Designing a minibinder against an ArsR family transcriptional regulator

A helix-borne phenylalanine stands out in the largely hydrophobic site on this target, an ArsR family transcriptional regulator. The binder is a 64-residue minibinder. All structures and binding changes described here are computed predictions, not experimental observations.

Target sequence: MTEQERIHCELTAHMFKAMAHPLRVFLLTRLATRPWCVCELAAEAEVEKSVASKHLSLLKEAGLVDAMRIGTQIRYSLTVPCILDLASCAERCVLTNRKKSLGIDPGRDEPHDADDGSGVPVTGRPL

Starting binder: SSEEFARLMRQLLRLMERYFRTGMSREEMLEEAERIAEGYPDPRLQAFAVMFAAAFLAAVAESQ

Predicted starting complex, target first:
């Protein structure tokens, strides 16, 4: 596993850990439809604004959402590039986290089969 | 396509919310992820949907 692959896998695992909470999943389902301000999300979730803000901050720290000031309000939105990258990294990161969580010693997560299938690396050469 | 991926992500997030809200079993959640996956002809999106659900369930178990 390259250093770049390791960093992506760690970031992906951190994202899933941030999603493993019912309020944070609820907030994410709303943000997947449109941007929302903090007060709207708090009202929708039936929690205090400070509670919603705390969980939104945790999602922001995990790279799942961004905050933008619009007038006097702070509006949150889902981070599109991060979501698009999940497909390319998630397979390796999920397998690595599962092995670690199960106490398995995986020997560094080496599913190299994709590189050998065509005789050309799946990442390709630099263009 | 990115539109298909965004649609898939919305479906998976709603499934995760339903898991917490309804007390759906882990097996029921994985079965539903497979049904969602069947709606996508791209096999990479199908594999992603199932692995996403499995990774989420593993993260929930670890946090408890």
């Amino acid at each position: 596993m390259t250093e770049q692959e390791r960093i992506h896998c760690e970031l992906t695992a951190h994202m899933f850990k941030a999603m493993a909470h019912p309020l944070r999943v609820f907030l994410l389902t709303r943000l997947a439809t449109r941007p929302w301000c903090v007060c709207e999300l708090a009202a929708e979730a039936e929690v205090e604004k400070s509670v919603a803000s705390k969980h939104l901050s945790l999602l922001k720290e995990a790279g799942l959402v961004d905050a933008m000031r619009i007038g006097t309000q702070i509006r949150y939105s889902l981070t599109v590039p991060c979501i698009l990258d999940l497909a390319s990294c998630a397979e390796r990161c999920v397998l690595t986290n599962r092995k670690k969580s199960l106490g398995i010693d995986p020997g560094r997560d080496e599913p190299h089969d994709a590189d050998d299938g065509s005789g050309v690396p799946v990442t390709g050469r630099p263009l | 396509s990115s539109e298909e991926f965004a649609r898939l992500m919305r479906q998976l997030l709603r499934l995760m919310e339903r898991y917490f809200r309804t007390g759906m079993s882990r097996e029921e959640m994985l079965e539903e992820a497979e049904r969602i996956a069947e709606g996508y002809p791209d096999p990479r999106l199908q594999a992603f949907a199932v692995m996403f659900a499995a990774a989420f369930l593993a993260a929930v178990a670890e946090s408890q």

Initially, the binder's third helix gathers around target Phe16, while its first helix runs past target Val25 and Thr29. Each mutant alters the binder and is built on, and compared with, the running best.

What happens when glutamate 17, in the first helix, is changed to asparagine?

Result: The mutant ranks worse. Glutamate rests against target Thr29 and forms a salt bridge with Arg30, whereas the mutant cannot be placed reliably. A short, polar amide probably offers little to replace those interactions.

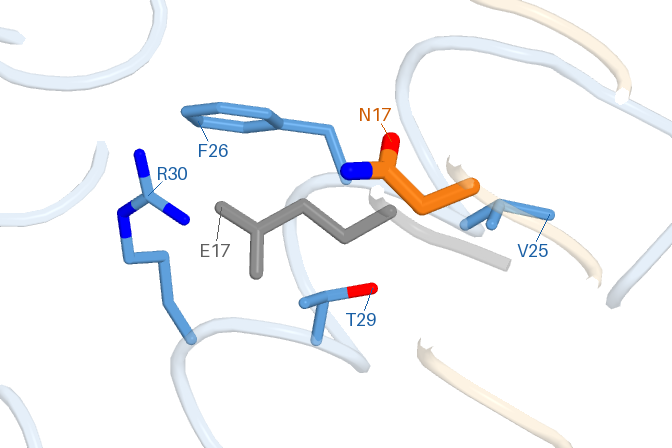
Glutamate 17 to asparagine near target Thr29 and Arg30, with the old side chain gray, the new one orange and target residues blue. Each close-up shows one of several predicted models, with close polar atoms joined by dashes; the text follows the consensus of the predictions, so the two can differ.

How do phenylalanine 5 to methionine and phenylalanine 20 to tyrosine, both in the first helix, fare together?

Result: The pair is predicted to be beneficial and joins the running best. The binder repositions, and Met5 lacks the phenylalanine's contacts with target Ile83 and Leu84. Tyr20 gives up target Ala20 but keeps His21, Pro22 and Val25, adding a hydrogen bond to the His21 backbone. This mutant alone cannot apportion the credit.

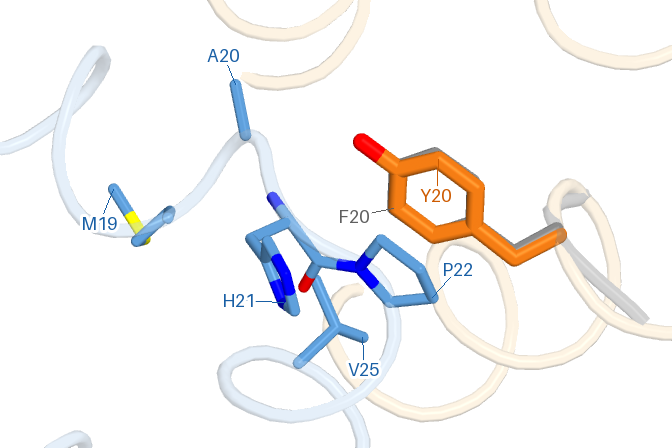
Phenylalanine 20 to tyrosine near target His21 and Pro22, with the old binder laid onto the new pose.

What follows from serine 2 to leucine with alanine 55 to isoleucine?

Result: This is a far poorer predicted binder, and its placement is uncertain. Binder Ser2 has no consistent target contact, while Ala55, in the third helix, lies against target Phe16. A branched isoleucine may crowd that ring, though neither mutation is tested alone.

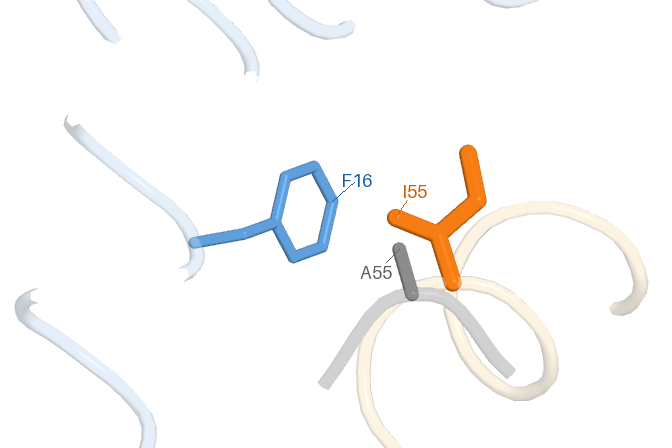
Alanine 55 to isoleucine beside target Phe16.

What does returning tyrosine 20 to phenylalanine do?

Result: The reversal underperforms in silico, so tyrosine stays. The ring still meets target His21, Pro22 and Val25 and regains Ala20, and the shifted binder brings its Met5 against target Ala87. The backbone hydrogen bond is gone, however, suggesting that the hydroxyl gives tyrosine its advantage.

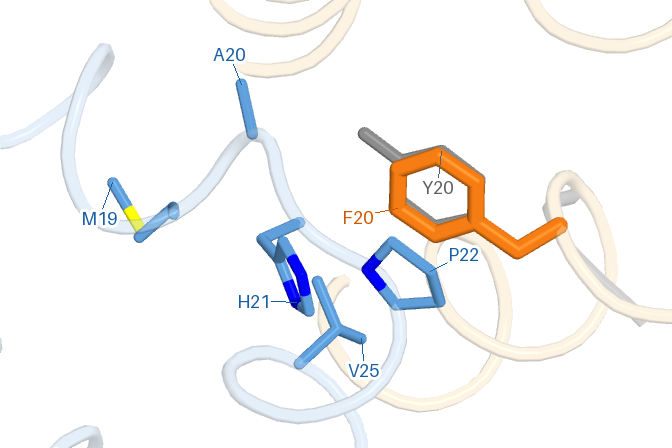
Tyrosine 20 to phenylalanine near target His21, Pro22 and Val25.

How does arginine 44 to glutamate, in the third helix, compare?

Result: It is predicted to be strongly deleterious. Arginine only grazes target Glu91 and His112, but glutamate sits against Glu91, and the binder moves, its Met5 reaching target Ala87. Repulsion between the neighbouring negative charges is the likely cost.

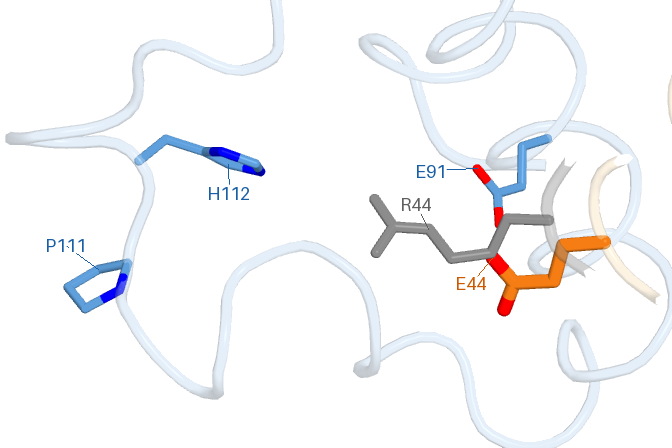
Arginine 44 to glutamate near target Glu91 and His112.

What is the effect of serine 2 to threonine plus phenylalanine 56 to leucine?

Result: The mutant ranks far worse, with no dependable bound arrangement. Binder Ser2 makes no lasting contact, but Phe56, in the third helix, lies against target Phe16 and Val25. Losing its broad aromatic surface is the likelier cause, although the mutations are not separated.

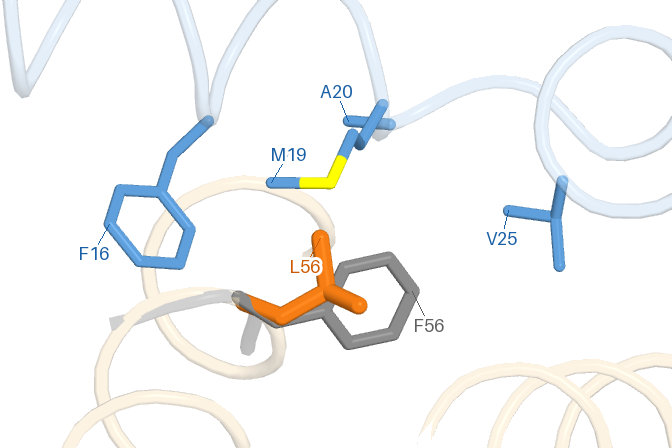
Phenylalanine 56 to leucine near target Phe16 and Val25.

What about arginine 14 to lysine with methionine 51 to leucine?

Result: Together they are predicted to be very harmful. In the first helix, Arg14 skims target Thr29 and Thr33, whereas lysine puts its positive charge near target Arg30 as the binder shifts. In the third helix, either residue at position 51 meets target Ala90. Repulsion may contribute, but so may leucine's branched shape.

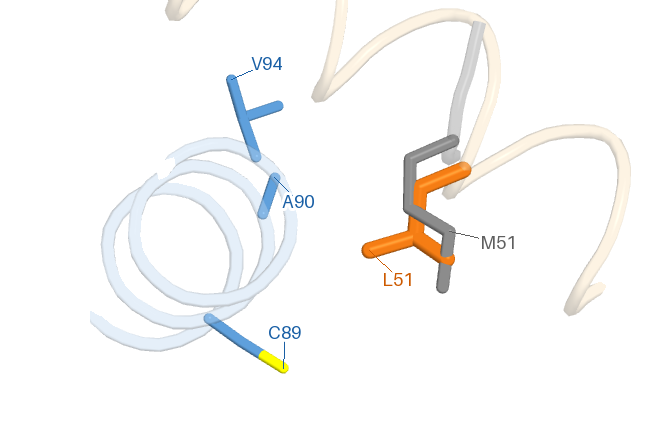
Methionine 51 to leucine near target Cys89, Ala90 and Val94.

How does glutamate 17 to leucine fare?

Result: It outperforms the running best in silico and replaces it. The hydrogen bond to target Thr29 and salt bridge to Arg30 disappear, and the binder resettles with leucine against target Val25, Phe26 and Thr29. Hydrophobic packing apparently more than repays the lost polar interactions, which asparagine could not do.

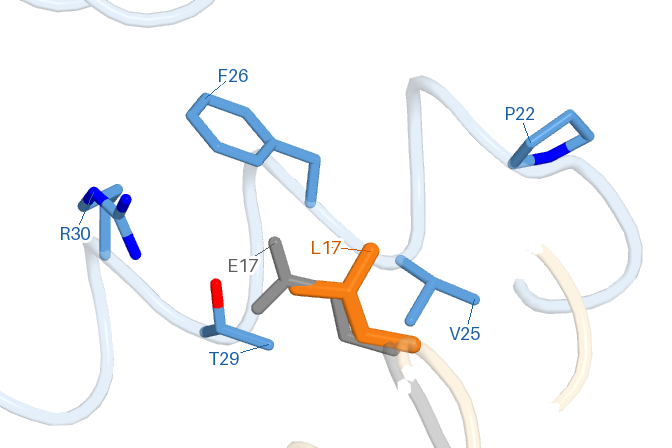
Glutamate 17 to leucine near target Val25, Phe26, Thr29 and Arg30.

What comes of changing methionine 16 to leucine in the binder's first helix?

Result: This is a better predicted binder, and the mutation is carried forward. Methionine touches target Met19 and Val25. Leucine keeps only Val25, while binder Phe56 picks up Met19. The shorter side chain may leave room for that ring to fit more closely.

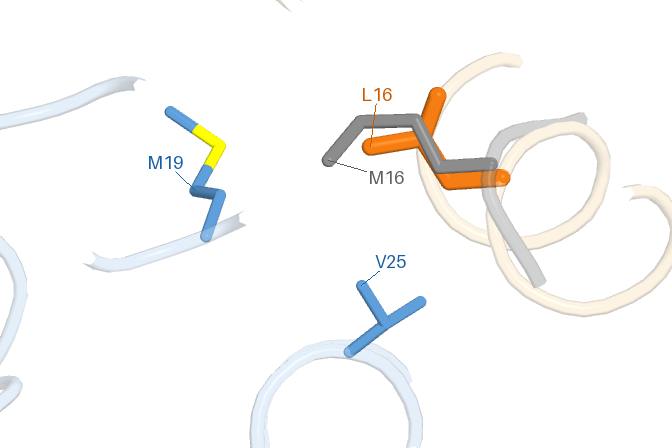
Methionine 16 to leucine beside target Met19 and Val25.

How do leucine 13 to methionine and arginine 14 to lysine do together?

Result: They rank far worse. In the first helix, Leu13 nestles against target Leu28 and Thr29, but methionine merely brushes Met19, Val25 and Thr29. Lysine loses arginine's faint contact with Thr29, and the binder shifts, separating its Phe48 from target Leu86. Looser packing is plausible, but Lys14 also appears in an earlier poor mutant and may share the blame.

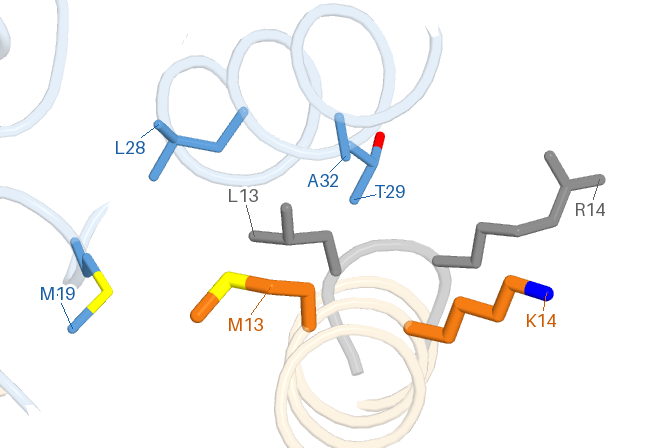
Leucine 13 to methionine and arginine 14 to lysine near target Leu28 and Thr29.

What does leucine 16 to arginine do?

Result: The mutation is predicted to be highly deleterious. Leucine sits against target Val25, and with arginine no trustworthy complex emerges. A long, charged side chain is probably hard to bury in this nonpolar patch.

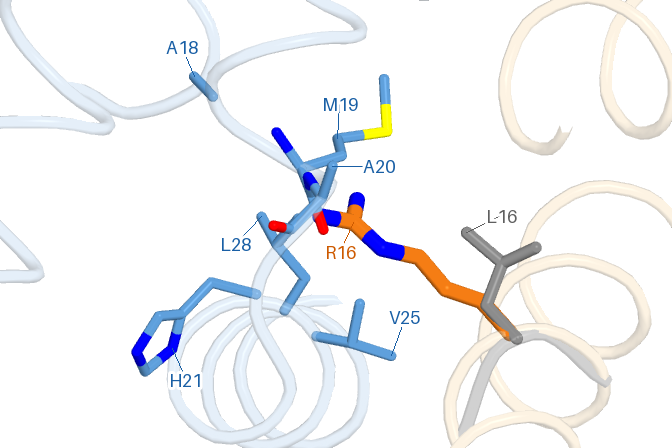
Leucine 16 to arginine near target Met19 and Val25, with the mutant laid onto the earlier pose.

How does phenylalanine 52 to tyrosine, in the third helix, compare?

Result: It underperforms badly in silico. The ring stays against target Phe16 and Met19 but loses Leu86. Unlike the hydroxyl of binder Tyr20, this one gains no hydrogen bond to the target, so it may bring only bulk and polarity into a greasy space.

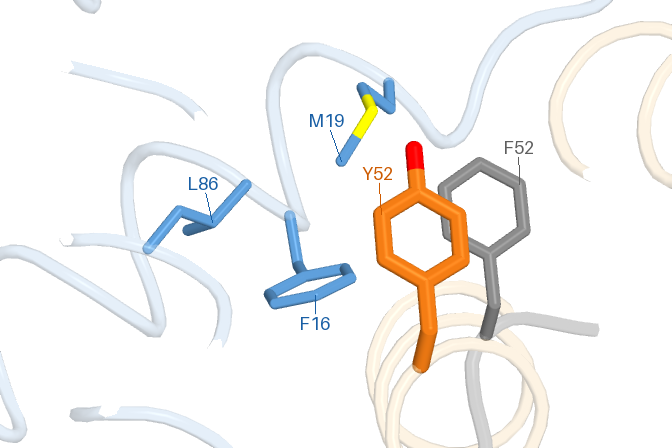
Phenylalanine 52 to tyrosine among target Phe16, Met19 and Leu86.

What happens with alanine 59 to leucine, further along that helix?

Result: A much poorer predicted binder emerges. Alanine lies against target Phe16, and the mutant has no convincing placement. There may be room for little more than a methyl group beside the ring.

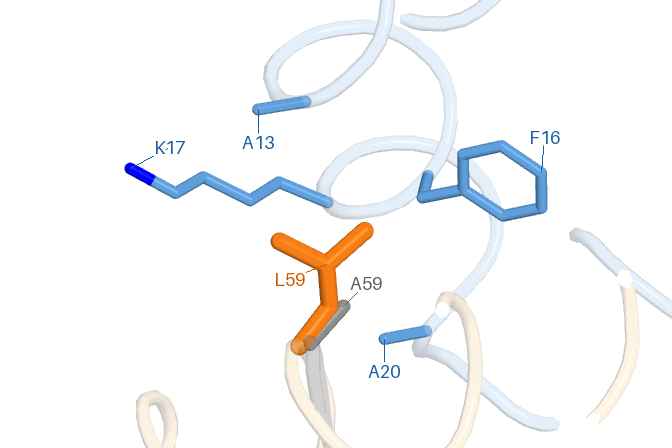
Alanine 59 to leucine near target Phe16 and Lys17, with the mutant laid onto the earlier pose.

What is the effect of methionine 9 to leucine, in the first helix?

Result: It is predicted to be roughly neutral, and methionine stays. Both side chains contact target Ile83, which suggests that either hydrophobic shape serves.

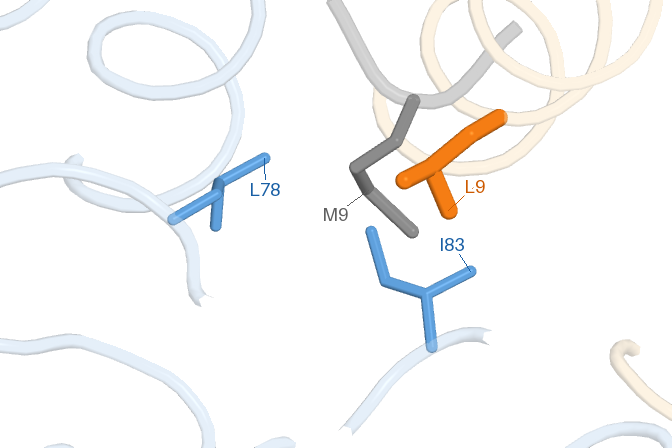
Methionine 9 to leucine near target Leu78 and Ile83.

How does glutamate 62 to tyrosine, near the third helix's end, fare?

Result: The mutant ranks far worse. Glutamate scarcely reaches target Lys17, whereas tyrosine leans on it, but the binder moves and its Leu13 loses target Thr29. That displacement, or a lost charge attraction, may outweigh the new contact.

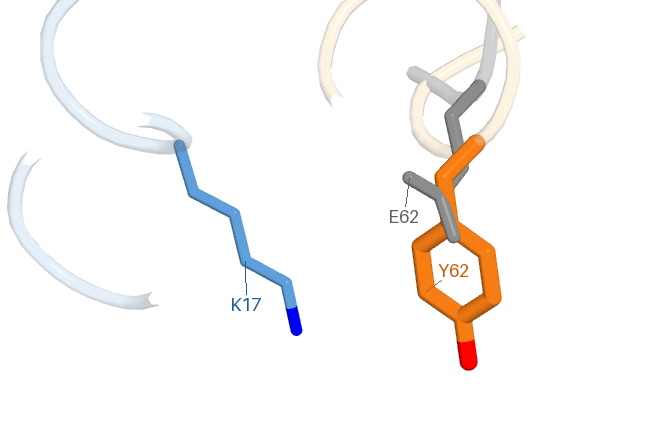
Glutamate 62 to tyrosine beside target Lys17.

What follows from tyrosine 20 to leucine?

Result: The change is predicted to be very harmful. Leucine retains target Pro22 and Val25 but loses both the packing against His21 and the bond to its backbone. Given the milder setback with phenylalanine, ring and hydroxyl each seem to contribute.

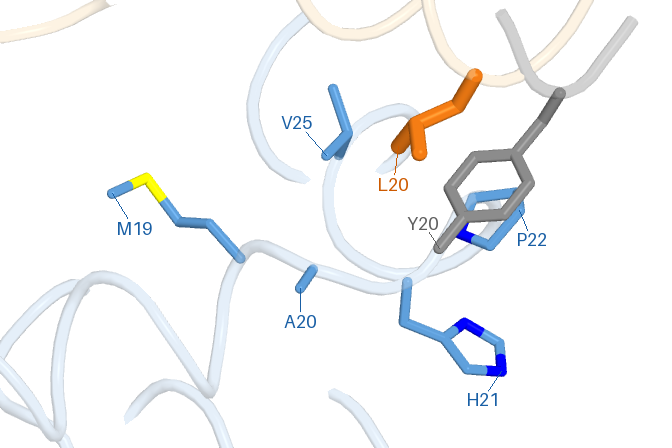
Tyrosine 20 to leucine near target His21, Pro22 and Val25.

The overall best design carries phenylalanine 5 to methionine, methionine 16 to leucine, glutamate 17 to leucine and phenylalanine 20 to tyrosine. It ranks far better than the start, and its interface is predicted with confidence. Its Met5 now touches target Leu84, though that mutation's own contribution is unclear.

Final binder: SSEEMARLMRQLLRLLLRYYRTGMSREEMLEEAERIAEGYPDPRLQAFAVMFAAAFLAAVAESQ

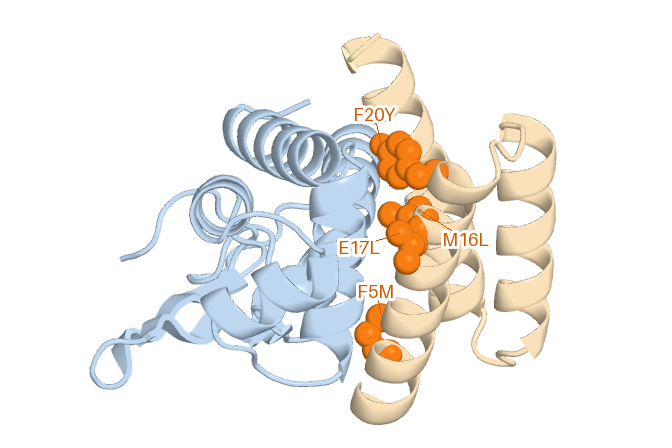
The final complex, with the target pale blue, the binder pale orange and side chains that differ from the start as orange spheres.

Against this target, the predictions favor a hydrophobic face built from two binder helices. On the first, they favor tyrosine at 20 to hydrogen-bond with the target's His21 backbone, and leucines at 16 and 17 to cover target Val25, with the latter also reaching Phe26 and Thr29. Binder Leu13 is best left against target Leu28 and Thr29, while position 9 accepts methionine or leucine.

On the third helix, the favored design surrounds target Phe16 with phenylalanines at 52 and 56 and small alanines at 55 and 59, although the evidence for 55 and 56 comes from paired mutations. Binder Phe48 extends this face to target Leu86 and Ala87. The predictions discourage enlarging those alanines, putting charge at binder position 16 or tyrosine at 52 or 62, and placing like charges beside target Glu91 or, less certainly, Arg30.